Engineer: The target is a DUF3244 domain-containing protein from Bacteroidales, with this sequence: MMCFQIYAESKPSSNKNEGQQQLIRIFTSNSNRPRCPGRHLTCMYAGDHVTIDLPESISFAEIDIKDNETSVVTGVITYSDPTMYFESLSGSYDIFVITHSLDGTEQQYTATLNF

The starting minibinder is: QQQQKKRGIAKLRRFMHDAFGENLSEAELERIYDSFMSPIAAIKNPELQRQEWRRFIRYYKKKYKKQQQQ

A model of the two together, with the target as the first chain:
């Protein structure tokens, strides 16, 4: 989590693929609240980073990028620092994002990213 | 090594503020860093590392959720 971001932005670099993807909500926990985040989150990405367009109602989010079922990059972002950097990836991966709302509600989102 | 710890504590301060609304003292941040962040950073397996910081997040989320819902 913090260890992936301890050195701050060590060296963002362009890669062969930059993109945008909609993350689709697949789970909501503790939800008796009608004001959940929307069905989608926008993810902008390149080979060495992802940025999630978090609404202000989200205090932080957990990110897990998997090659098939194996985590290869994990970390945490916040509304004010919504980008996670990592060593460049190439190929197809699944991203899972768990958002934590200010009211304590958790929601999970997923998509496939092609780096 | 000293610079790495300073940067880690600064990131921890921002995270605790952004995620939980807490403005912790330098001493508290150093304790949390040494007890959790440094050991978690040493874990090389991403899945195991994720399990450990998820445990950290759940602990503080529960701790501060009770304070906010009074």
């Amino acid at each position: 989590m913090m260890c992936f971001q301890i050195y701050a932005e060590s060296k963002p670099s362009s890669n062969k693929n930059e993109g945008q993807q909609q993350l689709i909500r697949i789970f909501t926990s503790n939800s008796n609240r009608p004001r959940c985040p929307g069905r989608h989150l926008t993810c902008m990405y390149a080979g060495d980073h992802v940025t999630i367009d978090l609404p202000e109602s989200i205090s932080f989010a957990e990110i897990d990028i998997k090659d098939n079922e194996t985590s290869v990059v994990t970390g945490v972002i916040t509304y004010s620092d919504p980008t996670m950097y990592f060593e460049s990836l190439s190929g197809s991966y699944d991203i899972f994002v768990i958002t934590h709302s200010l009211d304590g509600t958790e929601q999970q989102y997923t998509a496939t990213l092609n780096f | 090594q000293q610079q790495q710890k300073k940067r880690g504590i600064a990131k921890l301060r921002r995270f605790m503020h952004d995620a939980f609304g807490e403005n912790l003292s330098e001493a508290e941040l150093e304790r949390i860093y040494d007890s959790f962040m440094s050991p978690i950073a040493a874990i090389k397996n991403p899945e195991l590392q994720r399990q450990e910081w998820r445990r950290f997040i759940r602990y503080y989320k529960k701790k501060y959720k009770k304070q906010q819902q009074q």

Analyst: All structures and binding effects here are model predictions, not experimental findings.

Engineer: What does I43A do to the binder?

Analyst: Predicted affinity rises, and this mutant becomes the parent sequence. Neither side chain at this loop position makes lasting contact with the target. Binder K61 gains packing against target F60, but the contacts offer no direct explanation.

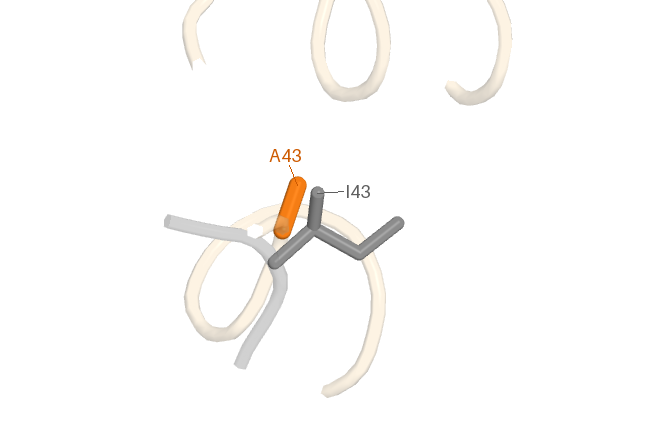
I43A, with the old side chain gray and the new one orange; target residues, blue in close-ups, are too distant to appear. These views use one predicted model apiece and draw its polar contacts as dashes; the text follows the consensus of the predictions, so the two can differ.

Engineer: What about E47F with I57L?

Analyst: That mutant ranks worse and is set aside. In helix 3 of the parent sequence, E47 lies near the target's similarly charged D64, and I57 rests against target F60 and E62. Removing the charge might ease repulsion, but the mutant cannot be placed reliably, so the cause of the decline is unclear.

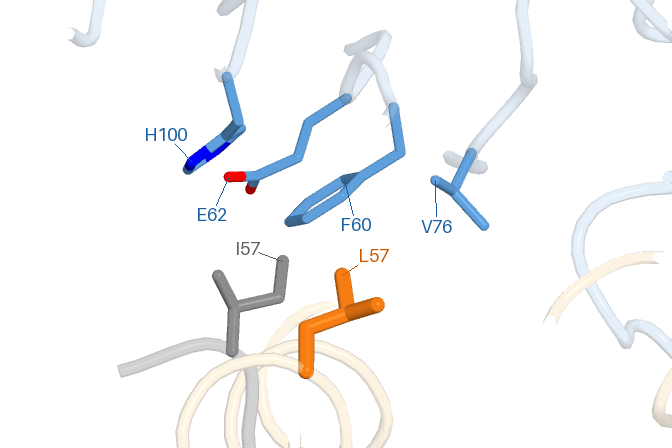
I57L beside target F60, E62, V76 and H100.

Engineer: And W53Q with I57L?

Analyst: This is expected to be a stronger binder, and both mutations enter the parent sequence. Like the tryptophan, Q53 in helix 3 packs against target G75 and V76, but it also hydrogen bonds to the G75 backbone. L57 keeps target F60 and E62 and adds V76, while some hydrogen bonds elsewhere are lost. An amide may suit the exposed strand backbone, though neither mutation can be credited alone.

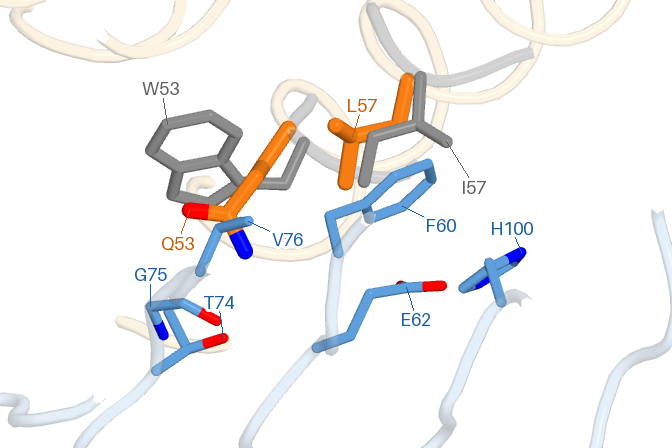
W53Q and I57L with target F60, E62, G75 and V76.

Engineer: How does Q4L fare?

Analyst: It is predicted to be harmless but brings no gain, so it is not kept. Neither glutamine nor leucine engages the target steadily from this early position in helix 1.

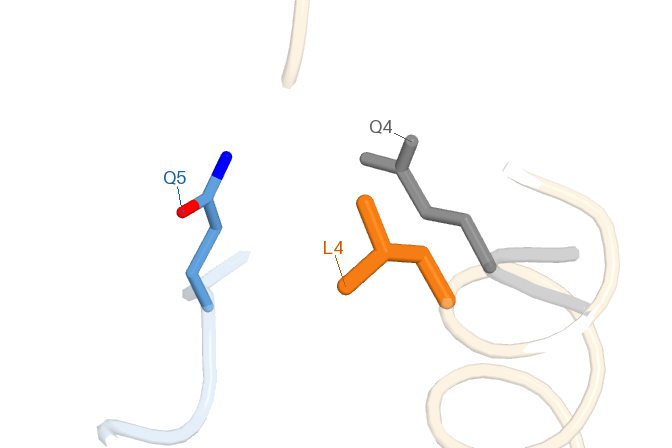
Q4L near target Q5.

Engineer: What if Q4L comes with R50K?

Analyst: Predicted affinity is about unchanged, and the parent sequence stays. In helix 3, K50 preserves arginine's salt bridge to target D64 and its packing against D64 and T74. It adds a hydrogen bond to target S71 but approaches the target's positive K66, and the binder shifts, losing some packing elsewhere. These effects may cancel.

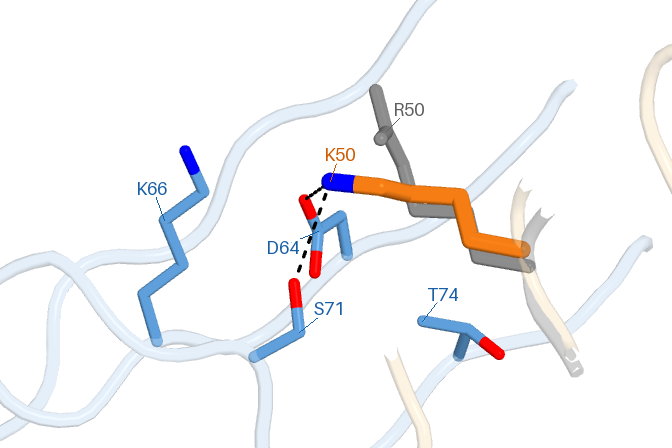
R50K among target D64, K66, S71 and T74.

Engineer: What happens with D18G and R54K?

Analyst: The mutant ranks far worse and is dropped. D18 in helix 1 touches target T78 and hydrogen bonds to S80, while R54 in helix 3 forms a salt bridge with target E62. No dependable binding mode emerges afterward. Glycine removes a side chain and may loosen the helix, while lysine keeps the charge with different geometry.

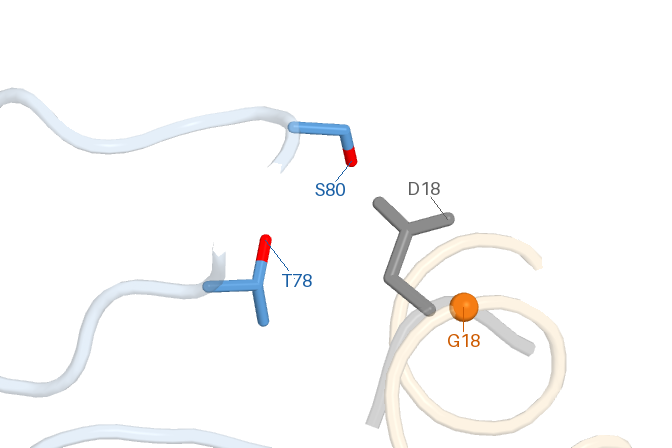
D18G overlaid on the parent sequence's pose, by target T78 and S80.

Engineer: And F15V with R50L?

Analyst: Predicted affinity falls sharply, so neither is kept. F15 in helix 1 spans target F60, V76 and T78, whereas valine reaches only V76 and F4. L50 still lies against target D64 and T74 but cannot form the salt bridge. The binder shifts, and new contacts, including a salt bridge from its K11 to target D81, apparently fail to compensate.

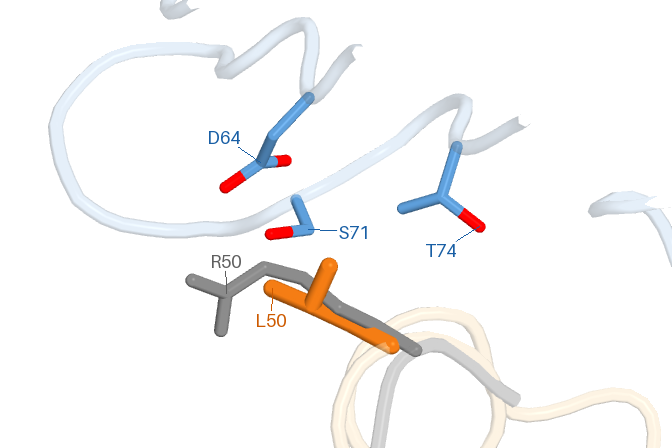
R50L with target D64, S71 and T74.

Engineer: How about F20T and Q53H?

Analyst: The pair is predicted to be very harmful and is discarded. In the parent sequence, F20 in helix 1 leans on target F60, and Q53 bonds to the target's G75 backbone. The mutant's placement is uncertain, but threonine may cover F60 poorly, and histidine may not reproduce the amide's geometry.

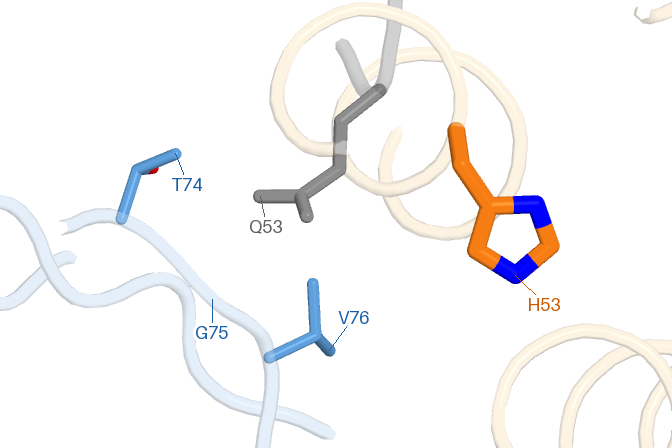
Q53H overlaid on the parent sequence's pose, by target T74, G75 and V76.

Engineer: What do F20Y and P46S do together?

Analyst: They give what is expected to be a much weaker binder, so the parent sequence stands. Y20 still meets target F60. S46 in helix 3 keeps proline's packing against target S71 and V72 and adds hydrogen bonds to S71 and the V73 backbone. However, the binder moves, its E47 loses the bond to target S71, and its K61 leaves target G104. That movement may outweigh the local gains.

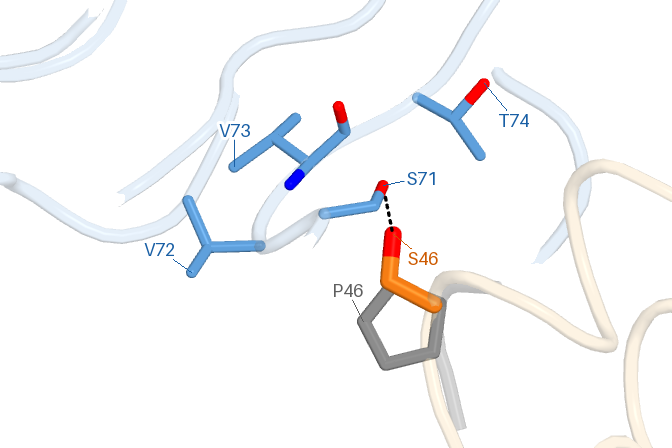
P46S beside target S71, V72, V73 and T74.

Engineer: And F20Q with E47N?

Analyst: This ranks far worse and is not retained. It replaces the ring that meets target F60, along with the glutamate that hydrogen bonds to target S71 near D64. Lost aromatic packing could outweigh any relief of repulsion, but there is no trustworthy complex to confirm that.

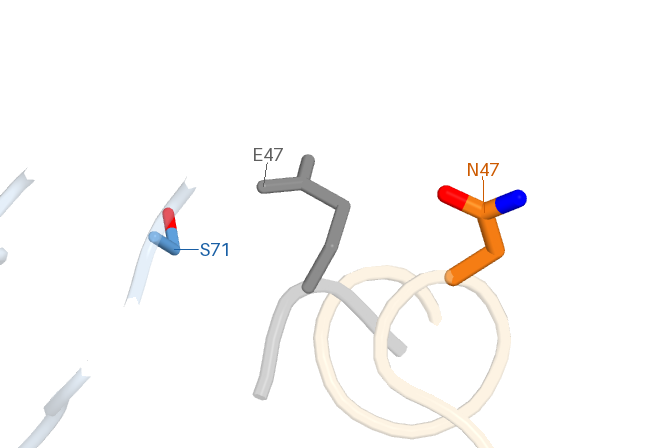
E47N overlaid on the parent sequence's pose, by target S71.

Engineer: What about A19Q with R50K?

Analyst: Predicted affinity falls steeply, and both are left behind. A19 in helix 1 sits against target F60, with its backbone hydrogen bonded to target S59. The mutant's contacts are unresolved. Since R50K is tolerated alongside Q4L, A19Q is the likelier cause, perhaps because glutamine is too large here.

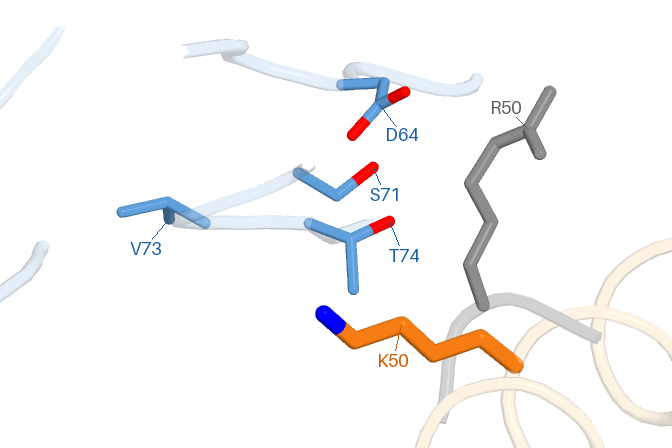
R50K overlaid on the parent sequence's pose, by target D64, S71, V73 and T74.

Engineer: How do R50Q and Q53W fare?

Analyst: They are predicted to be harmful, so the parent sequence holds. Q50 touches target T74 but loses D64 and the salt bridge. W53 touches target V76 but loses G75 and the backbone hydrogen bond. Either loss could matter, even though binder P46 gains contacts with target V73 and T74.

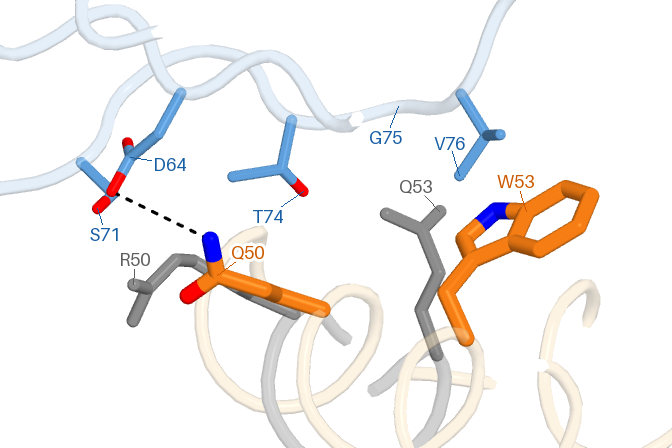
R50Q and Q53W with target D64, T74, G75 and V76.

Engineer: And D18E with L57W?

Analyst: A much weaker binder is expected, and the mutant is dropped. D18 contacts target T78 and S80, and L57 fits against target F60, E62 and V76. A longer acid might miss the S80 hydrogen bond, and tryptophan might crowd leucine's site, but the new arrangement is too uncertain to tell.

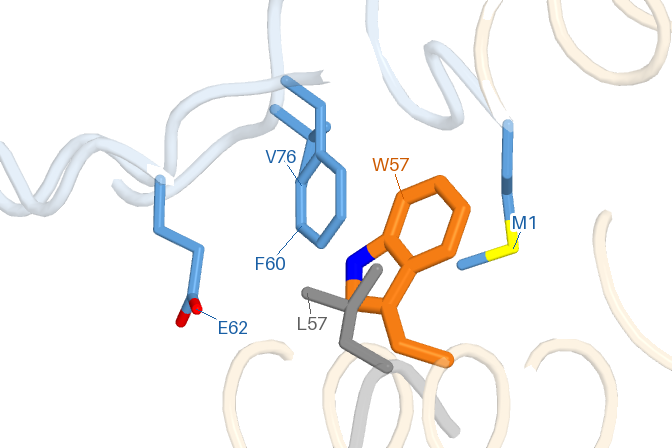
L57W with target M1, F60, E62 and V76.

Engineer: What comes of P46K and K61R?

Analyst: The mutant ranks far worse and is set aside. Within helix 3, P46 rests on target S71 and V72, while K61 hydrogen bonds to target H100 and the G104 backbone and pairs with E106. The mutant has no reliable placement. Arginine's broader tip may not fit that network, or losing proline may disturb the helix's start.

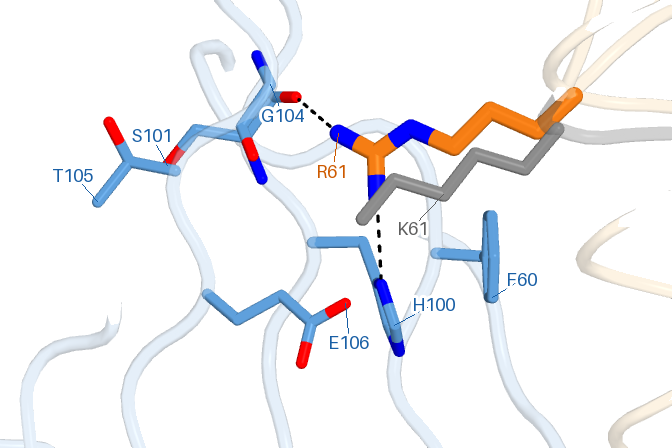
K61R near target F60, H100, G104 and E106.

Engineer: How about F20N with R50L?

Analyst: Predicted affinity falls a long way, so neither carries forward. Asparagine cannot match phenylalanine's nonpolar surface against target F60, and leucine cannot form a salt bridge with target D64. Both are plausible costs, though the new contacts cannot be assigned.

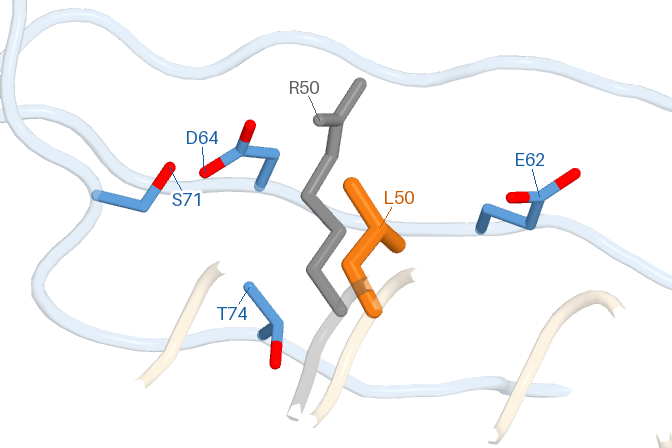
R50L beside target E62, D64, S71 and T74.

Engineer: And F20P with R54E?

Analyst: Together they are predicted to be very harmful, and the parent sequence remains. Proline removes the ring facing target F60 and may distort helix 1. Glutamate replaces the salt bridge partner of target E62 with a like charge. Without a credible bound structure, these explanations remain inferences.

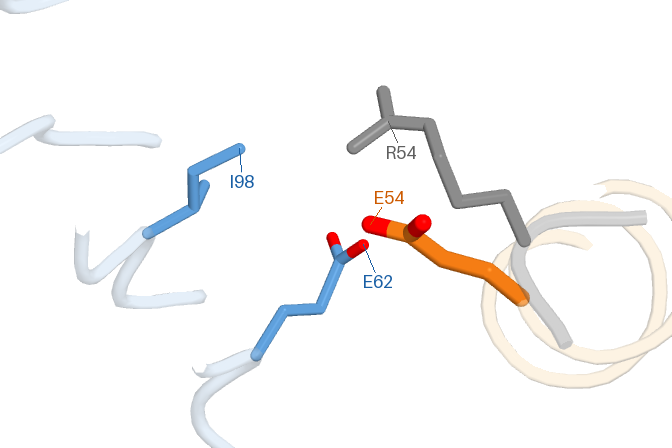
R54E overlaid on the parent sequence's pose, by target E62 and I98.

Engineer: What do F15T and Q53R do?

Analyst: This mutant is expected to be a far weaker binder and is not kept. T15 has no lasting target contact, giving up F60, V76 and T78. R53 stays against target G75 and V76 but trades the G75 backbone bond for one to T74. Losing the ring is a likely cost, consistent with the F15V mutant, though neither isolates it.

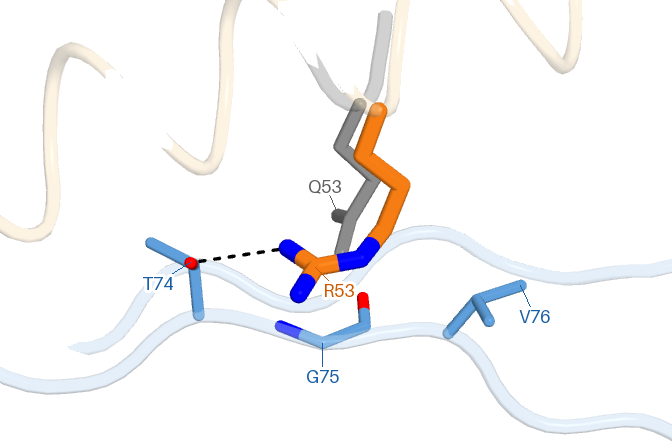
Q53R with target T74, G75 and V76.

Engineer: What about M37I with A41Y?

Analyst: The pair is predicted to be helpful, and both join the parent sequence. Neither original residue in helix 2 holds a target contact. Y41 now lies against target Q5 and hydrogen bonds to its backbone, while I37 only grazes target I6. Tyrosine's reach may extend the interface toward the target's N-terminus, but the two mutations are not separated.

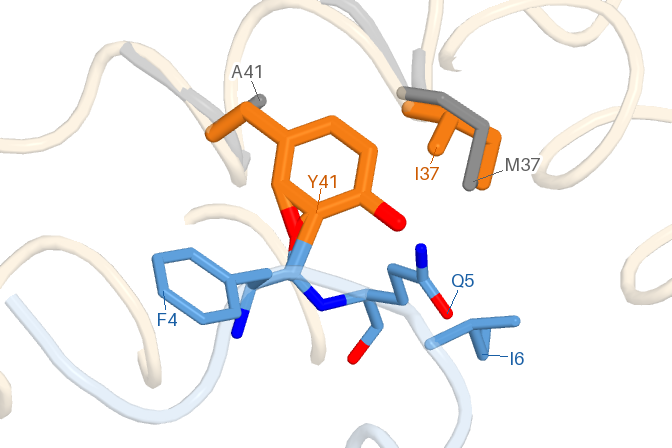
M37I and A41Y beside target F4, Q5 and I6.

Engineer: Which design ranks best overall?

Analyst: The one carrying M37I, A41Y, I43A, W53Q and I57L, which ranks far better than the start and has a confidently predicted interface. Its sequence is: QQQQKKRGIAKLRRFMHDAFGENLSEAELERIYDSFISPIYAAKNPELQRQEQRRFLRYYKKKYKKQQQQ

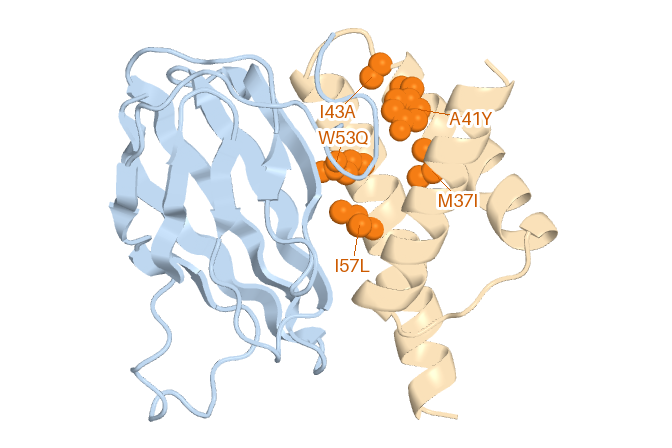
The final complex, with the target pale blue, the binder pale orange and side chains that differ from the start as orange spheres.

Engineer: What does this target want from a binder?

Analyst: The predictions favor nonpolar cover over target F60 and V76, with phenylalanines at binder positions 15 and 20, a small residue at 19 and a medium aliphatic one at 57. They also favor positive side chains at binder 50, 54 and 61, facing target D64, E62 and E106 respectively. Lysine can stand in at 50, but the preferred design keeps R54 and K61.

Around that core, the favored binder has Q53 bonding to the target's G75 backbone, D18 reaching target S80, and P46 and E47 beside target S71. Alanine is favored at binder loop position 43, and I37 with Y41 near the target's N-terminal segment.

The predictions argue against replacing either phenylalanine, enlarging A19, putting tryptophan at 57, or removing the positive charges. Those warnings come from double mutants, so each mutation's share is uncertain.